Redesigning an antibody against a single-stranded DNA-binding protein

The target was a single-stranded DNA-binding protein, and the site on it combined helices, a strand and neighboring loops. The binder was an antibody Fv. All structures were computed, and every statement about binding rests on a prediction of interface quality, not on a measurement.

Target sequence: MITLKGTVSHLKVLKLSNSPLVYFQLDNQHCLIAKHSLNFLADVENGMQVIVGGQFNSRNQFVAAKYAVLGKTRIMIDMENFQQSHSIS

Starting antibody: VH: EVQLVQSGAEVKKPGESLKISCKGSGYDLTRSLAGWVRQMPGKGLEWMGDIFPAKSLTTYSEKFKVQVTISADKSISTAYLQWSSLKASDTAMYYCARRLFSAFDPGNRGYEYWGQGTLVTVSS VL: DIVMTQTPLSLSVTPGQPASISCRSSQSLLDSDGDNLLHWYLQKPGQSPQLLIYKASNRASGVPDRFSGSGSGTDFTLKISRVEAEDVGVYYCSQSLETPKTFGQGTKVEIK

Co-folded model of the target and the binder:
Amino acid sequence: MITLKGTVSHLKVLKLSNSPLVYFQLDNQHCLIAKHSLNFLADVENGMQVIVGGQFNSRNQFVAAKYAVLGKTRIMIDMENFQQSHSIS
Amino acid sequence: EVQLVQSGAEVKKPGESLKISCKGSGYDLTRSLAGWVRQMPGKGLEWMGDIFPAKSLTTYSEKFKVQVTISADKSISTAYLQWSSLKASDTAMYYCARRLFSAFDPGNRGYEYWGQGTLVTVSS
Amino acid sequence: DIVMTQTPLSLSVTPGQPASISCRSSQSLLDSDGDNLLHWYLQKPGQSPQLLIYKASNRASGVPDRFSGSGSGTDFTLKISRVEAEDVGVYYCSQSLETPKTFGQGTKVEIK
């Protein structure tokens, strides 16, 4: 398990399915995520700093299996999403 | 509480267009997949397709890919199913359904919430 | 496409007795996390489907503990320990591992 940290750019969905294949760059590193990728798409936007855990494939792309948005916990992300959907503020 | 409310029953003639809706409340539409499921009279359930409204991404069953259009308007929390030209064989009950995302269980739980259904009747 | 096969297609049960429904898939439903992406829905007469069991063995919110799911890979079972009148309807298994999502044919459960 290798971890990488950086700023997300060039986020796009390569294949939509029940677990979409998602491409992004982390600084200059080409990355893929399929595991929990719908959650990734909901939590992450270009310009955010994230840490990812995973391993490199034979094409020197980093295949992420885990992620965290830096400066936010899972609970904080869920609370922000809850507030947006209920529009109470 | 999560609710999915579909538009009312429709009686149409072959060749007419139709757009039915599914309005969600009680959750963030951008953290869900919205799906459409057909049930022909006396038959089982058939998956038609999904939309991920946060990215406007759709996946269709090959059977329905050219027959319908799935779309969403996230500003009003609404998903749509649309025909440009109805056929008598489109007579069925149509359900919308939603898979929500959870931080505590990010895995796939299937469709957790279902609309009440929209009966579409197409006859000459 | 992953074919889902339910047996029996119809089941008549004396109230208070157990019931068991089998669902087989044409290929394994295990995902990369080891979760079985197999779900059970109940459609009561005149109603929309409702989620009963998700990921083979987890009860959905509000579902009584007389319902249980088991199985892995290609073979799955839904059990009702004591059938009640409110349990009548059509039970569907469904897979969400691959596109297209598919359903079993349904098992109609009636009280005799």

Residues are numbered sequentially along each chain, not by an antibody scheme. At the start, heavy-chain L33, F52 and F101 gathered around target L38, while heavy-chain R31 and light-chain D33 formed salt bridges with target D43 and K35, respectively. The best design so far, initially this one, served as the baseline for each round.

Round 1 changed N to S at heavy-chain position 108 and K to E at light-chain position 101. Both old residues grazed target N18. Predicted engagement of the target waned. No reliable pose emerged to explain why, and the baseline stood.

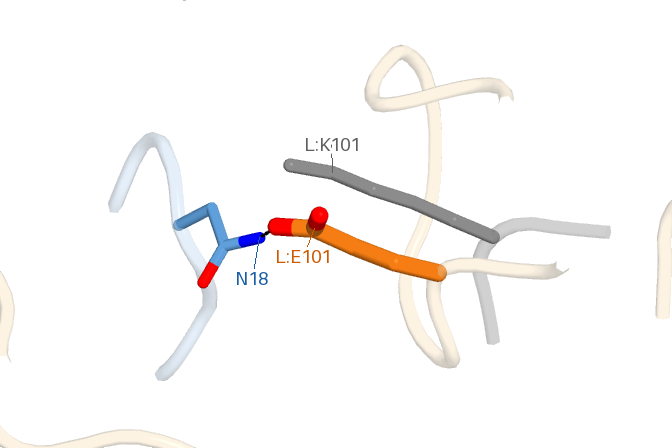
Light-chain K to E at position 101 near target N18, with the old side chain gray, the new one orange and target residues blue. Only one of the repeated predictions is pictured each time, with dashes for its possible hydrogen bonds; some don't hold up in repeat predictions, and the text doesn't count them.

Round 2 changed L to D at heavy-chain position 57, where leucine rested against target V13 and L16. One would expect this variant to bind more weakly than the baseline, and it was dropped. Its pose was uncertain, but a carboxylate probably suited this nonpolar patch poorly, since burying a charge strips it of water.

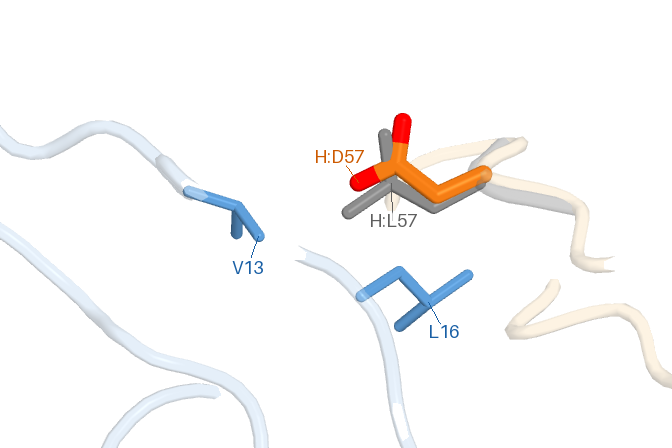
Heavy-chain L to D at position 57, with target V13 and L16.

Round 3 made three heavy-chain substitutions: Y to S at position 27, K to I at position 55 and L to V at position 57. Y27 had brushed target S85, K55 had lain against target L41, and L57 against target V13 and L16. The set was classified as reducing predicted affinity and discarded. Without a dependable pose, lost packing was only a possible cause.

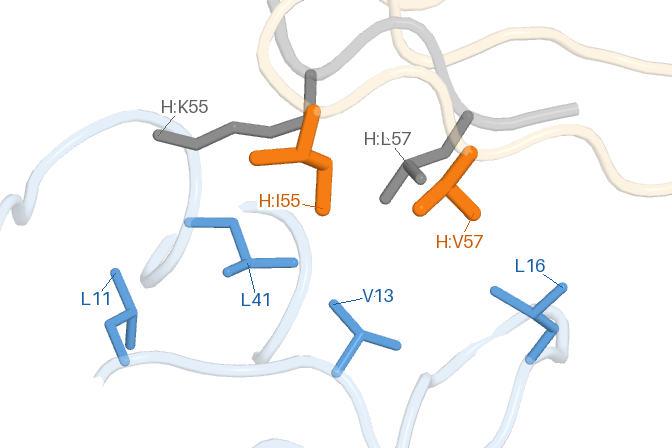
Heavy-chain L to V at position 57 and K to I at position 55, with target V13, L16 and L41.

Round 4 changed heavy-chain D to Y at position 28, just touching target Q84, and L to Y at position 33, in contact with target L38. In the prediction, the pair seemed to disfavor complex formation and was rejected. A bulky ring may have crowded the interface, but no trustworthy pose showed this.

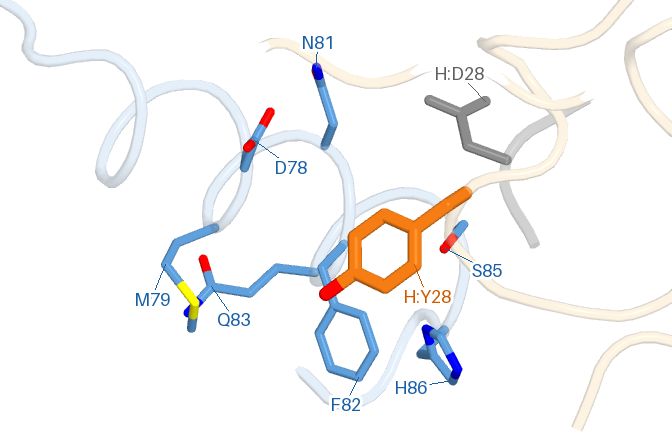
Heavy-chain D to Y at position 28, with target residues including N81, F82 and S85.

Round 5 changed heavy-chain A to Q at position 103 and P to D at position 106. Alanine had contacted target R74 and D78, and proline target H36. The modelled association was stronger, and the variant became the baseline. In a shifted pose, D106 hydrogen-bonded to target H36 and lay against N39, which Q103 only brushed. Heavy-chain S102 gained a backbone hydrogen bond to target N39. These polar contacts probably helped, though neither substitution was tested alone.

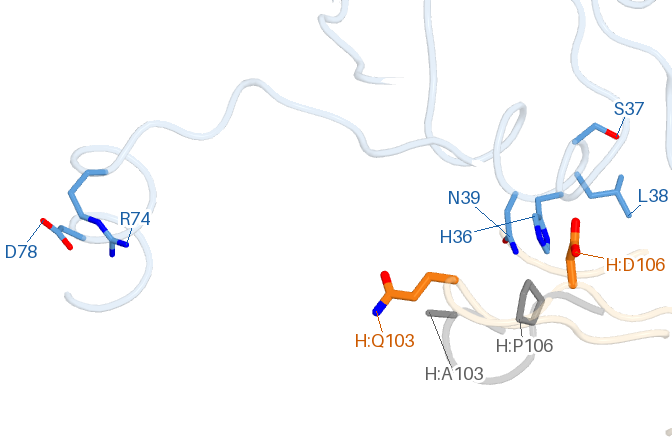
Heavy-chain P to D at position 106 and A to Q at position 103, with target H36, N39, R74 and D78.

Round 6 changed T to Q at light-chain position 99, which skimmed target S17. Predicted engagement persisted essentially unchanged, so threonine stayed. The longer glutamine made fuller contact with S17, apparently to little benefit.

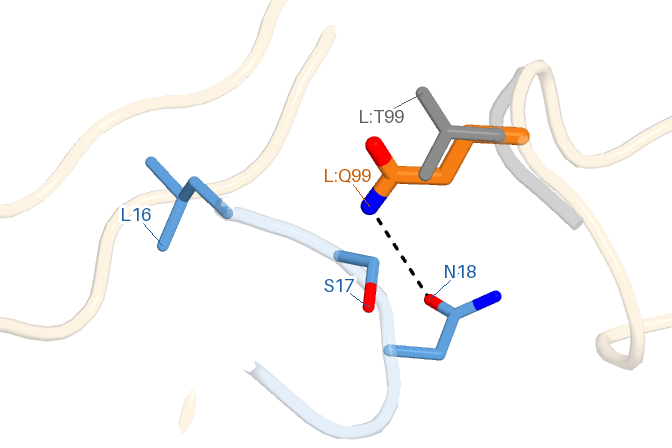
Light-chain T to Q at position 99, with target L16, S17 and N18.

Round 7 changed heavy-chain R to K at position 31 and Q to E at position 103, plus light-chain K to L at position 101. R31 had a hydrogen bond to target N39 and a salt bridge to D43; the other two grazed target N39 and N18, respectively. Weaker binding was expected of this variant, and it was set aside. K31 kept the salt bridge and met target A42 but lacked the hydrogen bond. That loss may have mattered, despite a new bond from heavy-chain R99 to target N18.

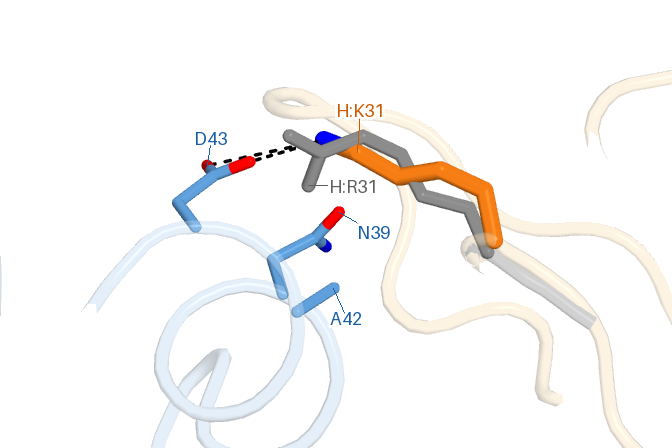
Heavy-chain R to K at position 31, with target N39, A42 and D43.

Round 8 changed N to K at heavy-chain position 108, at the fringe of target N18. The substitution was classified as enhancing predicted affinity and was kept. Lysine itself hardly touched N18, but the pose shifted: heavy-chain R99 hydrogen-bonded to N18 as light-chain S96 lost its bond there, and heavy-chain R31 met target A42. The benefit was probably indirect.

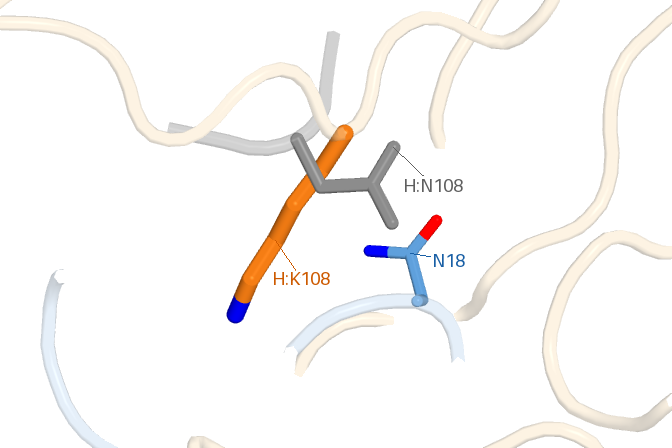
Heavy-chain N to K at position 108, with target N18.

Round 9 changed R to V at heavy-chain position 31 and S to D at light-chain position 96. Arginine had engaged target N39, A42 and D43, while serine brushed target N18. In the prediction, the pair strongly disfavored complex formation and was rejected. No reliable pose resulted. Valine could supply neither of arginine's polar contacts, a plausible though unisolated cause.

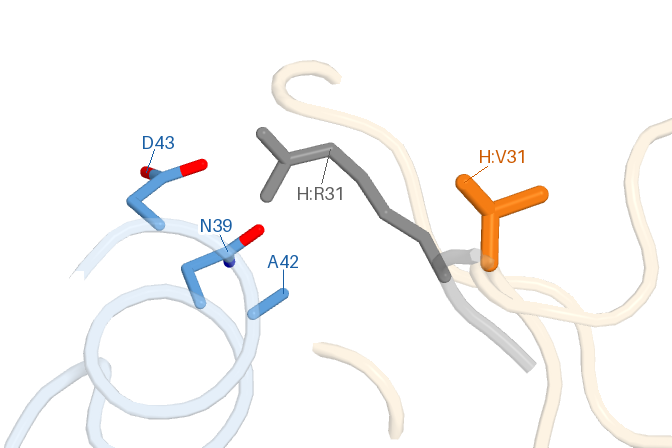
Heavy-chain R to V at position 31, with target N39, A42 and D43.

Round 10 changed heavy-chain F to N at position 101 and K to Q at position 108. The ring had covered target L38, N39 and A42, while lysine skimmed target N18. The modelled association was far weaker, and the baseline stood. The pose was uncertain; removing a broad nonpolar contact probably hurt, as may the loss of the lysine.

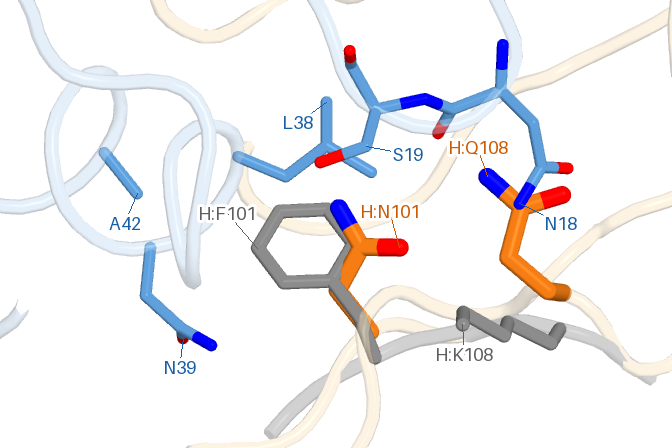
Heavy-chain F to N at position 101 and K to Q at position 108, with target N18, L38, N39 and A42.

Round 11 changed A to Y at heavy-chain position 54 and K to Y at light-chain position 101, neither then in steady contact with the target. Predicted engagement intensified, and both were kept. Y54 lay against target A42, N81 and Q84, hydrogen-bonding to the last two, and Y101 bonded to the backbone of target N18. Both tyrosines apparently bridged gaps, although contacts elsewhere also changed and the credit could not be divided.

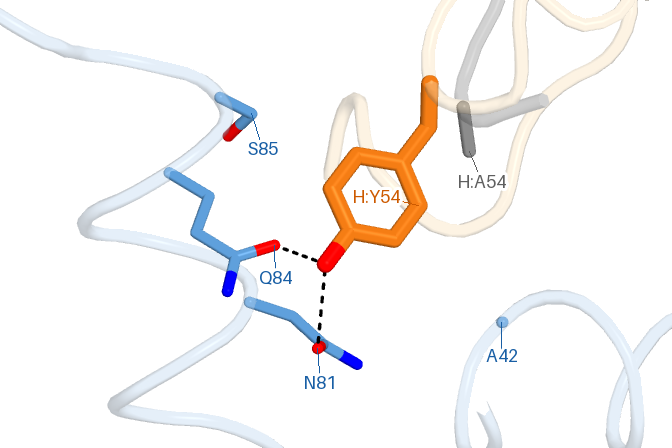
Heavy-chain A to Y at position 54, with target A42, N81, Q84 and S85.

Round 12 changed L to P at heavy-chain position 57, then resting on target V13. One would expect this variant to bind about as tightly as the baseline, which was retained. Proline preserved the V13 contact, suggesting that a compact nonpolar ring sufficed.

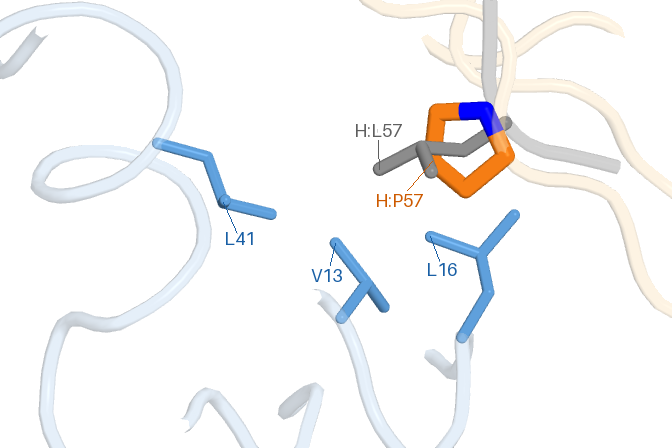
Heavy-chain L to P at position 57, with target V13, L16 and L41.

Round 13 combined heavy-chain L to P at position 57 and K to S at position 108 with light-chain S to D at position 96. Leucine had contacted target V13, and the others had grazed target N18. The set was classified as enhancing predicted affinity and became the baseline. D96 made two hydrogen bonds to N18, one involving backbone, and heavy-chain K55 gained a salt bridge to target E45. These bonds plausibly contributed. S108 and D96 had each appeared in a rejected pair, showing that a combination's outcome need not apply to its parts.

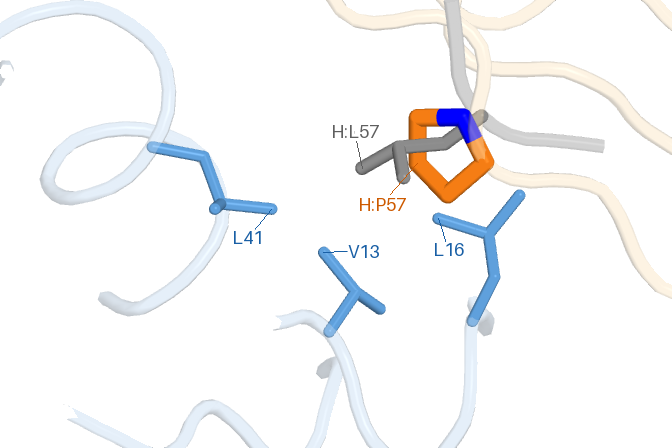
Heavy-chain L to P at position 57, beside target V13, L16 and L41.

Round 14 changed R to V at heavy-chain position 109, which had no lasting target contact. In the prediction, this seemed to favor complex formation, and it was carried forward. Valine made no steady contact either, but heavy-chain Q103 gained a backbone hydrogen bond to target N39, and heavy-chain D106 contacted target H36 and bonded to the L38 backbone. The substitution may have adjusted the loop's shape.

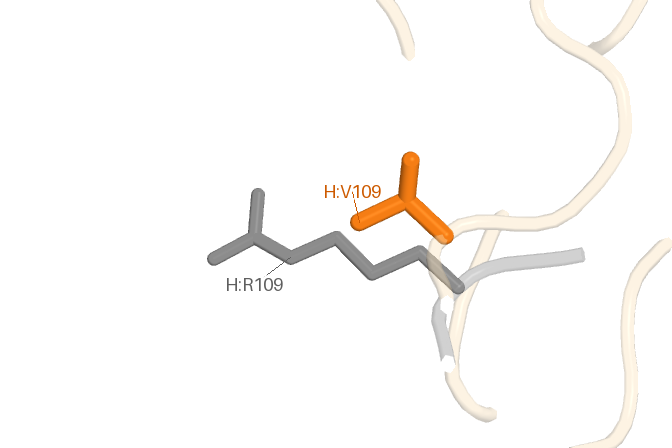
Heavy-chain R to V at position 109, with no target residue near enough to draw.

Round 15 changed S to H at heavy-chain position 102 and D to T at light-chain position 96. Serine had a backbone hydrogen bond to target N39, and aspartate both bonded to and pressed against target N18. The modelled association was far weaker, and the pair was dropped. Both new residues kept those bonds, but T96 lost the packing, and heavy-chain Y54 and Q103 lost bonds to target N81 and N39, respectively. These losses only partly explained so large a decline.

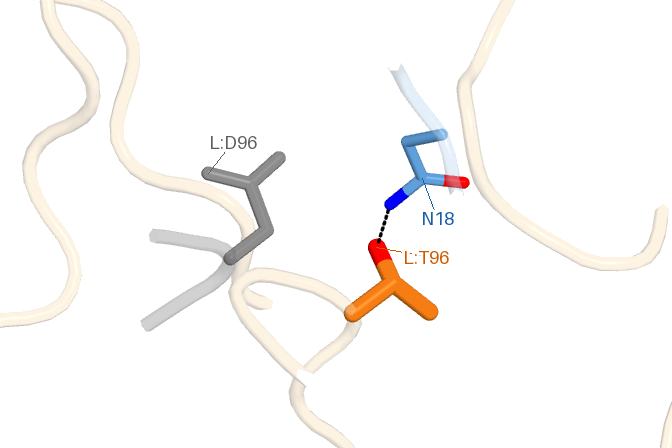
Light-chain D to T at position 96, with target N18.

Round 16 changed heavy-chain F to W at position 101 and D to L at position 106. Both had contacted target L38 and N39, with aspartate also bonding to their backbone and touching target H36. Predicted engagement waned, and the baseline stood. W101 gained a hydrogen bond to N39, but leucine could not replace aspartate's bonds, and heavy-chain S102 and Y54 each lost one. The thinner polar network was a likely cause.

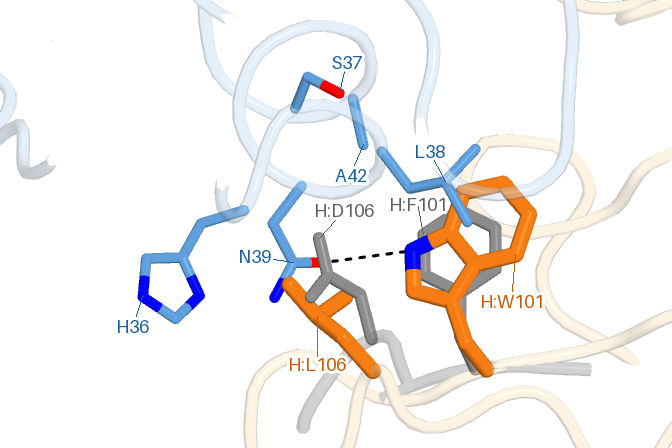
Heavy-chain D to L at position 106 and F to W at position 101, with target H36, L38 and N39.

The best design was that of round 14, predicted to bind far better than the start and modelled with confidence. It carried heavy-chain Y54, P57, Q103, D106, S108 and V109, with light-chain D96 and Y101.

Final antibody: VH: EVQLVQSGAEVKKPGESLKISCKGSGYDLTRSLAGWVRQMPGKGLEWMGDIFPYKSPTTYSEKFKVQVTISADKSISTAYLQWSSLKASDTAMYYCARRLFSQFDDGSVGYEYWGQGTLVTVSS VL: DIVMTQTPLSLSVTPGQPASISCRSSQSLLDSDGDNLLHWYLQKPGQSPQLLIYKASNRASGVPDRFSGSGSGTDFTLKISRVEAEDVGVYYCSQDLETPYTFGQGTKVEIK

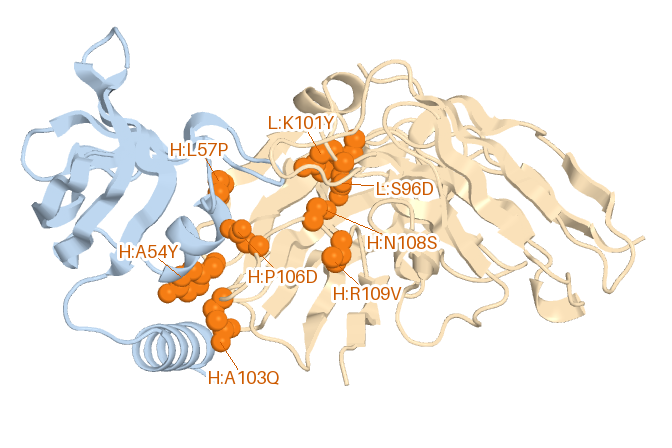
The final complex, with the target pale blue, the antibody pale orange and side chains that differ from the start as orange spheres.

Overall, the predictions favored a nonpolar center ringed by polar contacts. Heavy-chain L33, F52 and F101 covered target L16, L38 and L41, while leucine or proline at heavy-chain position 57 met target V13. Around them, the favored heavy-chain residues were arginine at 31 for target N39 and D43, aspartate at 106 for the target backbone at L38 and N39, and tyrosine at 54 for target E45, N81 and Q84, with valine at 109 apparently helping indirectly. Light-chain D96 and Y101 supplied hydrogen bonds to target N18.

The predictions disfavored aspartate at heavy-chain position 57. On evidence from combined substitutions only, they also argued against replacing heavy-chain R31, F101 or D106, enlarging heavy-chain L33 or S102, or exchanging light-chain D96 for threonine.